# Mutating a minibinder against an AraC effector-binding domain

The target is a bacterial AraC effector-binding domain-containing protein.

Target sequence: MMRVEEIEEKTIYGITTRTKNTDEMNLATAKIGLIWQKFDETVDVDYKGRERVYGVYYNYESDANGEFDVLAGYETSNEKLESVKIEKGKYLVFNKTYKENNDDTRVQAIIETWGKIWEYFSNENSQYKRAYKTDFEYYKNSNEIEIYISIQ

Starting binder sequence: MREAFKEILRMAKEKKESGEKKLSLSIAYMIFDYVKGYYVLVKRKRIKNLDEAMKSTLEAISSMAKEVFEGRGVDIDEIIERIEKVLSQ

This is the structural model for those sequences.
Amino acid sequence: MMRVEEIEEKTIYGITTRTKNTDEMNLATAKIGLIWQKFDETVDVDYKGRERVYGVYYNYESDANGEFDVLAGYETSNEKLESVKIEKGKYLVFNKTYKENNDDTRVQAIIETWGKIWEYFSNENSQYKRAYKTDFEYYKNSNEIEIYISIQ
Amino acid sequence: MREAFKEILRMAKEKKESGEKKLSLSIAYMIFDYVKGYYVLVKRKRIKNLDEAMKSTLEAISSMAKEVFEGRGVDIDEIIERIEKVLSQ
């Protein structure tokens, strides 16, 4: 369920915004859903051609409690979109599989996986510590997601 | 959302039984993740908003989580009582 991987630099193209956790807890100020909506309107992702979508968290002001940038995107170069580079380095990878391929089930899987991430890193004795470089959600296939957390 | 409330309640009761009196940071992050995920779906127009009782409860527990993020204490009983009330309706 949890593993360490070495990741090469990778460019993701998408819609980006800057936000913080407290803004995302208020429907009036929440921005993450808006960039995903805009991405949906801008791009028709070719899943059969093996394109995949990513949610990338980057430019952290400090830690998870500060401001950060978030990009909703995919790996295909697109002149209509901004870009971010997933940084080369070590990542702690958390995965989740699910039976039904629908948005509600996929979001639930993402939520549960972030919950495990927070639980793991809230332990001061955890083997790994967050680096807050780039962290990303990878929508691997119709039944599996992975979340990559940059570690020191 | 009802399933999310049940999970938050379960975790809160476990923490209380272990002796915790204040809402933990880990539960505050769990609330954050559920609220964020729900608002992502609403803003993407993939689901409709909650009914008023559920919406009011979501807003109340979000406010409690915000207090914890800001370093203030929240009595763990406040979240347990609030969620039990809406789930009993």

Nothing here was measured; every structure and outcome is a computed prediction.

1. In the binder, Y34 rests on the target's I111, R44 lies against its W36 and Q37 and forms a salt bridge with its D40, and K66 grazes its M25. Does Y34→K + R44→Q + K66→R raise predicted binding? No, it lowers it sharply, and the binder cannot be placed reliably. Losing an aromatic contact and a charge pair could explain this, but the mutations cannot be judged separately.

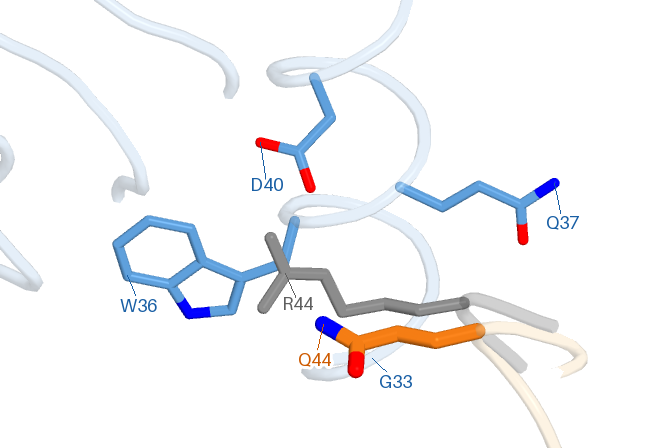
R44→Q near the target's W36, Q37 and D40, with the old side chain gray, the new one orange and target residues blue. The close-ups each come from a single predicted structure, whose polar contacts are dashed; the text goes by what most predictions agree on, which may be fewer bonds.

2. The binder's Y39 lies across the target's M25, N26, L27 and A30. Would ordering Y39→F give you a better binder? No, the prediction is for an equivalent one. Phenylalanine keeps the same neighbors, suggesting that the ring does most of the work in this setting.

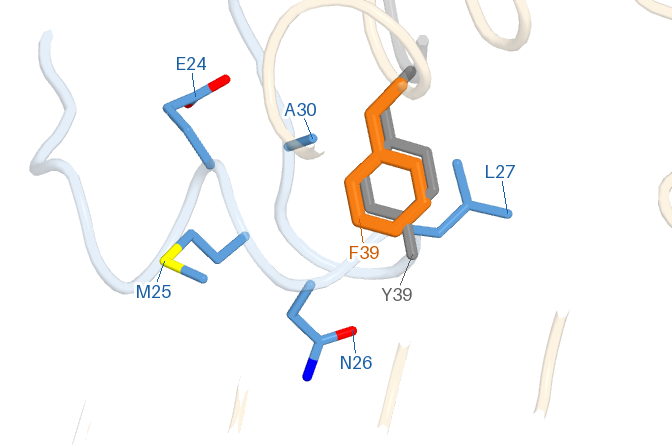
Y39→F beside the target's M25, N26, L27 and A30.

3. The binder's V40 sits against the target's I32 and G33. Does V40→I improve the fit? No, predicted binding is about the same. Isoleucine meets the same residues, so its extra carbon seems to be tolerated without finding anything new.

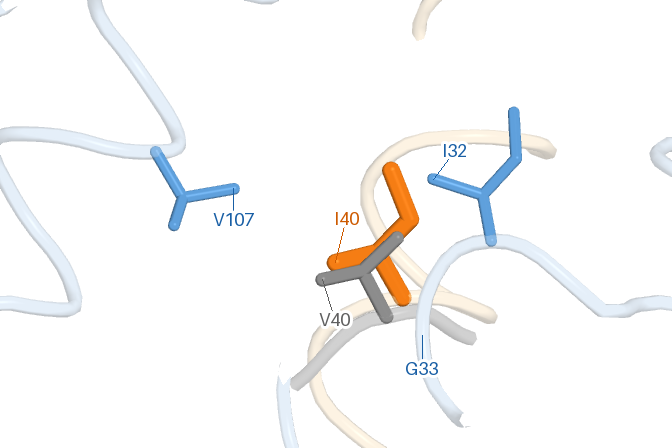
V40→I beside the target's I32 and G33.

4. The binder's D33 touches the target's W114 and hydrogen-bonds to its W118. What is the verdict on D33→W? It is predicted to be neutral. Tryptophan keeps the W114 contact but loses the hydrogen bond, and its larger surface may just offset that loss.

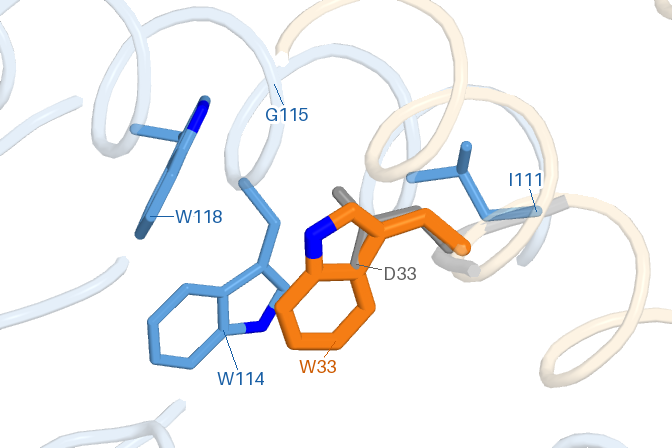
D33→W near the target's W114 and W118.

5. The binder's F32 contacts the target's N21, E24 and M25. Does F32→M raise predicted binding? It does, by a large margin, and this variant becomes the parent sequence. Methionine trades the target's E24 for W118, while the binder's K36 gains a hydrogen bond to the target's N21 and its S62 to the backbone of M25. A flexible hydrophobic chain probably settles here more easily than a rigid ring.

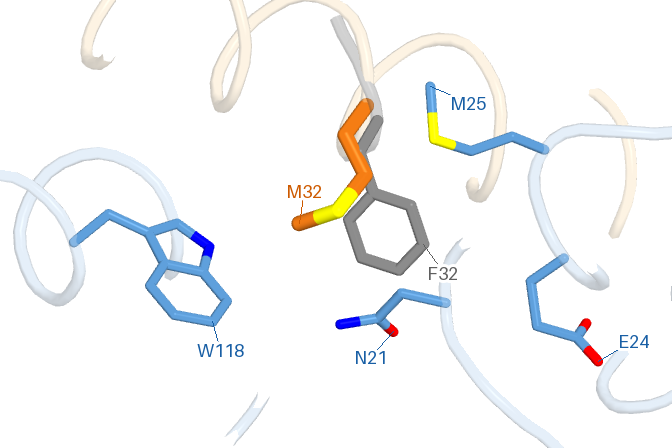
F32→M among the target's N21, E24, M25 and W118.

6. The binder's R44 still pairs with the target's D40 beside W36 and Q37, while its A65 skims the target's M25 and its F69 leans on that residue. Would ordering R44→N + A65→K + F69→E give you a better binder? No, a far worse one is predicted, with no dependable placement on the target. Asparagine cannot form the salt bridge, and the other mutations put charges beside a hydrophobic methionine. Either could be responsible.

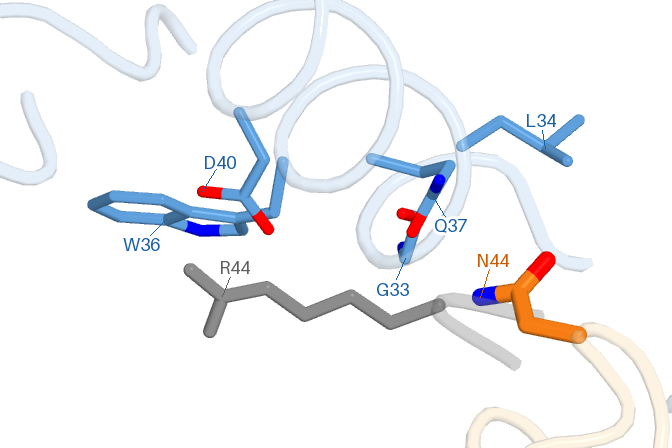
R44→N, laid onto the parent's pose, near the target's W36, Q37 and D40.

7. The binder's D33 now touches the target's I111 and hydrogen-bonds to W118 and the backbone of G115. Does D33→E improve complementarity? Yes, predicted binding improves, and the mutation joins the parent sequence. Glutamate gives up the backbone bond but keeps the one to W118 and lies against I111, W114 and W118. Its extra length plausibly supplies both packing and a polar partner, where tryptophan offered only packing.

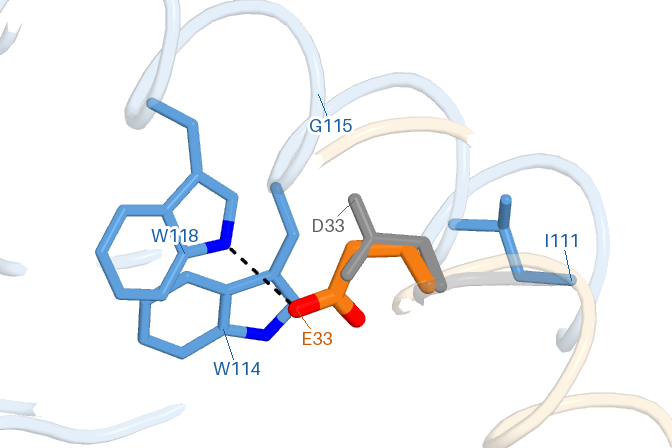
D33→E among the target's I111, W114, G115 and W118.

8. The binder's Y39 still covers the target's M25, N26, L27 and A30. What is the verdict on Y39→F in this parent sequence? It is predicted to be detrimental. The ring now loses touch with A30, though that may not be the whole reason. A mutation that was neutral earlier can carry a cost once nearby residues change.

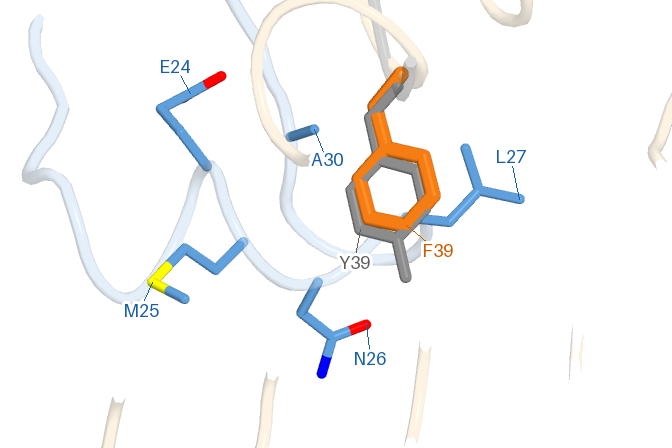
Y39→F with the target's M25, N26, L27 and A30.

9. The binder's V35 contacts the target's M25, and its L41 the target's V107. Does V35→F + L41→I raise predicted binding? It doesn't; it lowers it. Both new residues keep their partners, but the binder's R46 loses its salt bridges to the target's D40 and D103, and the binder's K45 takes over at D103. The altered shapes may shift this end of the helix.

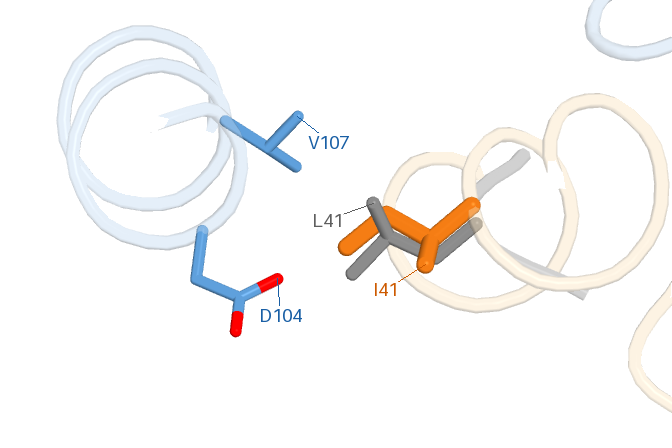
L41→I near the target's D104 and V107.

10. The binder's E33 hydrogen-bonds to the target's W118, and its L41 meets V107. Its K43 runs along the target's L27, G33 and L34, bonding to the backbones of L27 and A30. Would ordering E33→F + L41→A + K43→T give you a better binder? No, the model expects a much worse one. Phenylalanine loses the W118 bond and the target's I111, alanine still touches V107, and threonine falls short of L27 and A30. The losses at both sites probably add up.

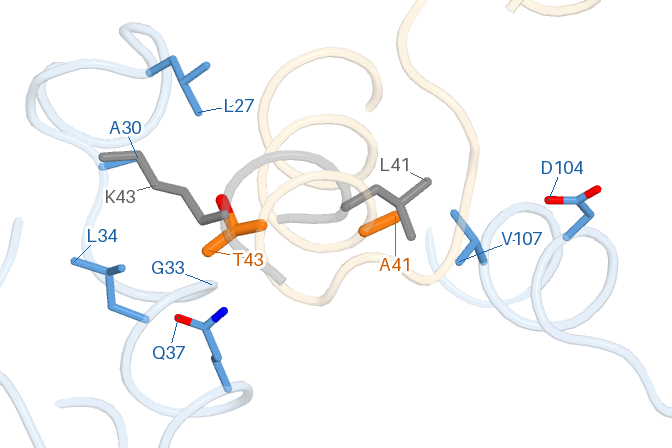
K43→T and L41→A near the target's L27, A30, G33, L34 and V107.

11. The binder's M32 touches the target's N21, M25 and W118, its V40 touches I32 and G33, and its L58 has no lasting target contact. Does M32→F + V40→Y + L58→Y improve the fit? No, predicted binding worsens. Y40 additionally reaches the target's W36 and V107, Y58 finds no partner, and F32 keeps methionine's neighbors, but the binder's K36 loses its bond to N21. Undoing the earlier methionine mutation is a likely contributor, and broader contact does not make up the difference.

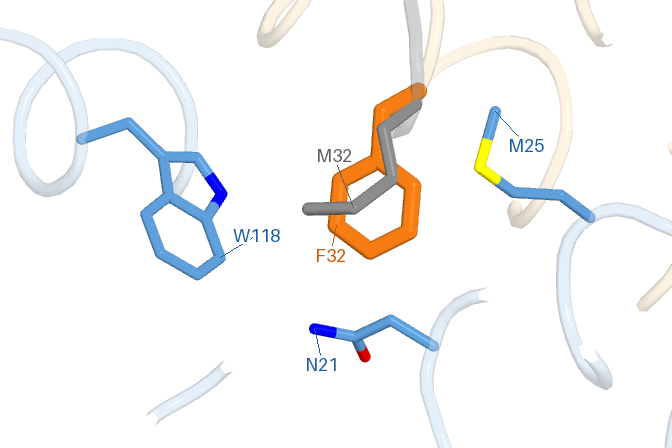
M32→F among the target's N21, M25 and W118.

12. The binder's K36 hydrogen-bonds to the target's N21 and touches E24, its R44 pairs with D40, and its S62 bonds to the backbone of M25. What is the verdict on K36→L + R44→Y + S62→A? It is predicted to be strongly detrimental. All of these polar links vanish, as do the salt bridges of the binder's R46. Tyrosine still lies against the target's W36, Q37 and D40, suggesting that packing cannot replace the lost bonds.

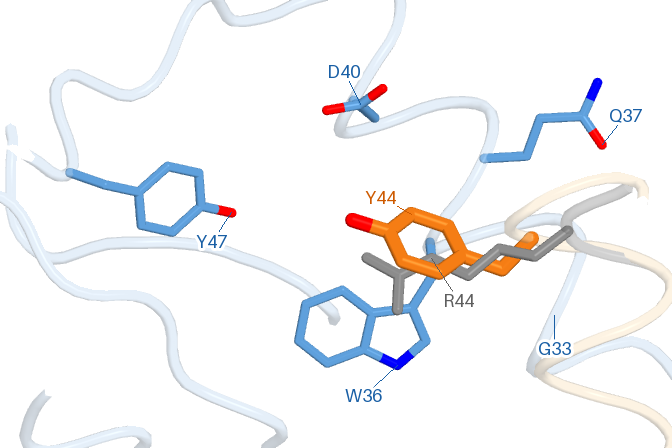
R44→Y beside the target's W36, Q37 and D40.

13. The binder's Y29 rests on the target's W118, its M32 spans N21, M25 and W118, and its S62 bonds to M25. Does Y29→F + M32→A + S62→G raise predicted binding? It doesn't; it lowers it greatly. Phenylalanine stays on W118, but alanine reaches only M25, and glycine loses the hydrogen bond and may loosen its helix. The two shortened side chains are the likelier causes.

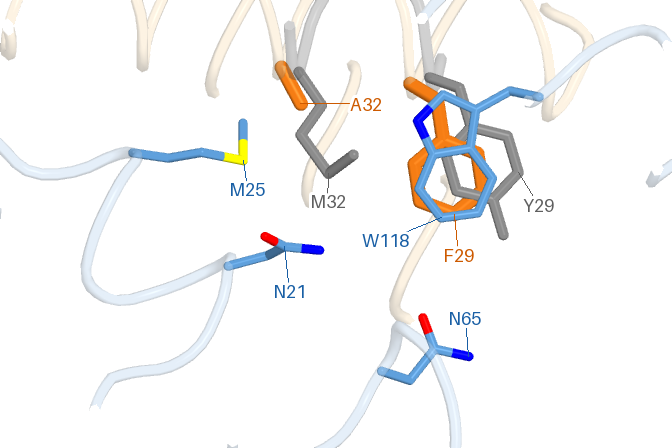
M32→A and Y29→F near the target's N21, M25 and W118.

14. The binder's S26 has no regular target partner, its G37 only brushes the target's V107 and I111, and its K43 bonds to the backbones of L27 and A30. Would ordering S26→D + G37→H + K43→H give you a better binder? Yes, a better one is predicted, and all three enter the parent sequence. H37 nestles against the target's V107, I110 and I111, while H43 covers L27, A30, G33 and L34 without lysine's hydrogen bonds. D26 makes no steady contact. Filling the space beside glycine is an appealing explanation, though no variant isolates it.

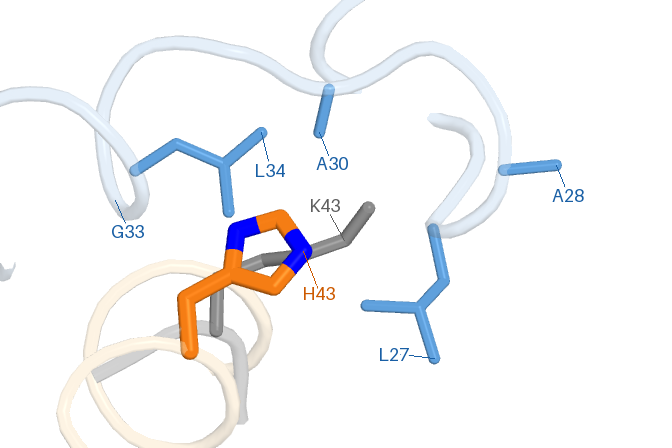
K43→H beside the target's L27, A30, G33 and L34.

15. The binder's Y29 still leans on the target's W118. Does Y29→F alone improve complementarity? No, predicted binding is essentially unchanged, and tyrosine stays. Phenylalanine keeps the ring contact, so the hydroxyl seems dispensable.

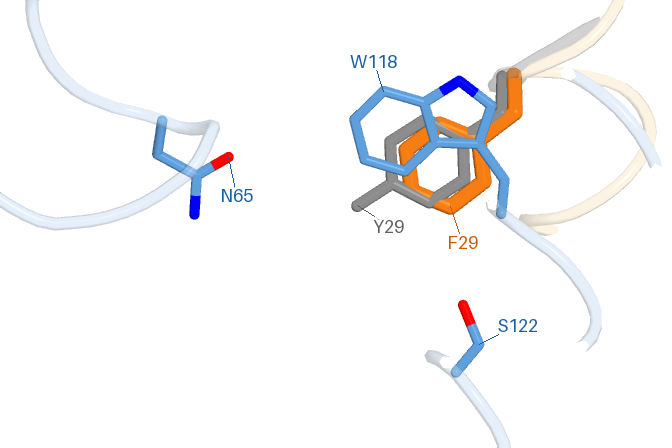
Y29→F near the target's N65, W118 and S122.

16. In the binder, Y29 meets the target's W118, M30 just grazes I111 and G115, and Y39 covers M25, N26 and L27. What is the verdict on Y29→F + M30→I + Y39→F? It is predicted to be very detrimental. Both rings keep their partners, F39 adds the target's A30, and I30 settles on G115, so these contacts do not explain the drop. Since Y29→F was neutral alone, suspicion falls on the other mutations or the combination.

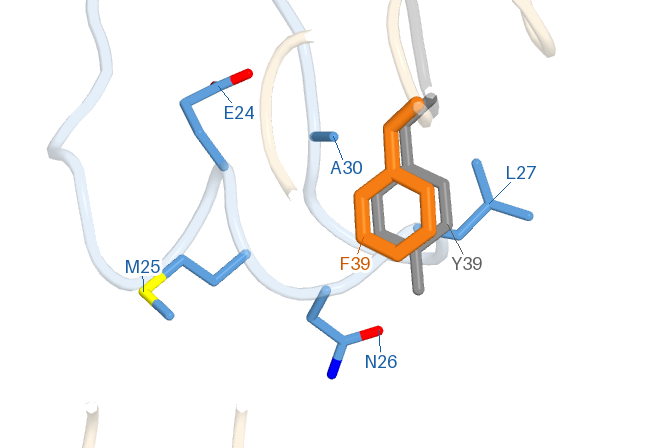
Y39→F next to the target's M25, N26, L27 and A30.

17. The binder's Y39 again starts against the target's M25, N26 and L27. Does Y39→R raise predicted binding? No, it falls steeply. Arginine touches L27 and A30 and hydrogen-bonds to the backbone of M25, but the binder's S62 loses its own bond there. This patch seems to prefer a broad ring to a flexible, charged chain.

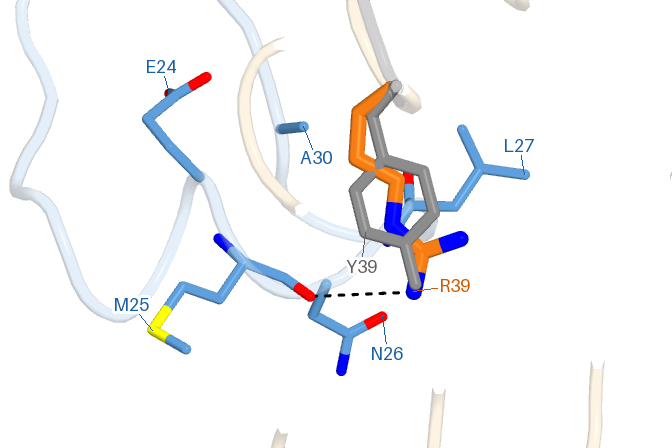
Y39→R beside the target's M25, N26, L27 and A30.

18. The binder's F5 has no stable target contact, while its K66 now touches the target's M25 and hydrogen-bonds to N26. Would ordering F5→L + K66→A give you a better binder? Yes, the prediction is for a better one, and both mutations are kept. Neither new residue holds on to the target. The binder's M1 gains contact with the target's D104 and V107, while its Y34 leaves Q108 and I111. The helices may have resettled, but the contacts give no clear reason for the gain.

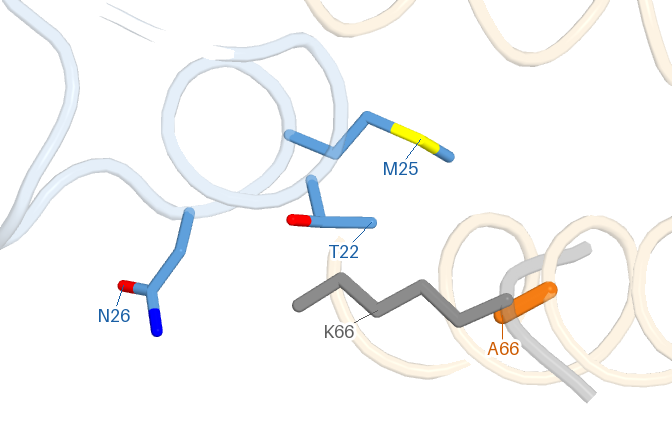
K66→A near the target's T22, M25 and N26.

This last variant is the best overall, with a confidently modelled interface and far better predicted binding than the start. It carries F5→L + S26→D + F32→M + D33→E + G37→H + K43→H + K66→A.

Final binder sequence: MREALKEILRMAKEKKESGEKKLSLDIAYMIMEYVKHYYVLVHRKRIKNLDEAMKSTLEAISSMAAEVFEGRGVDIDEIIERIEKVLSQ

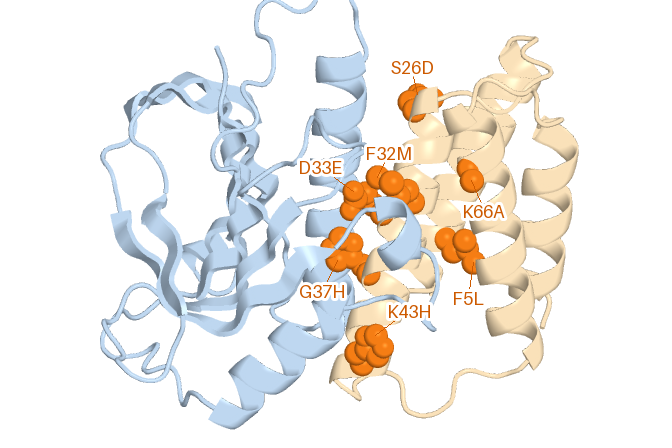
The final complex, with the target pale blue, the binder pale orange and side chains that differ from the start as orange spheres.

The predictions favor a binder whose second helix carries most of the interface. The clearest preferences are flexible, hydrophobic methionine at binder position 32, among the target's N21, M25 and W118, and glutamate at 33, long enough to lie against I111 and W114 while bonding to W118. Binder position 39 favors tyrosine over the target's M25 to L27, position 29 accepts tyrosine or phenylalanine, and position 40 accepts valine or isoleucine.

With less certainty, since these were changed only in combinations, the predictions favor histidine at binder position 37 against the target's V107, I110 and I111, and at 43 against L27, A30, G33 and L34. They also favor keeping the binder's polar links: K36 to the target's N21, R44 to D40, and S62 to the backbone of M25. They argue against arginine or phenylalanine at binder position 39, against combinations that shrink position 32 or strip those polar links, and against adding bulk merely to touch more of the target.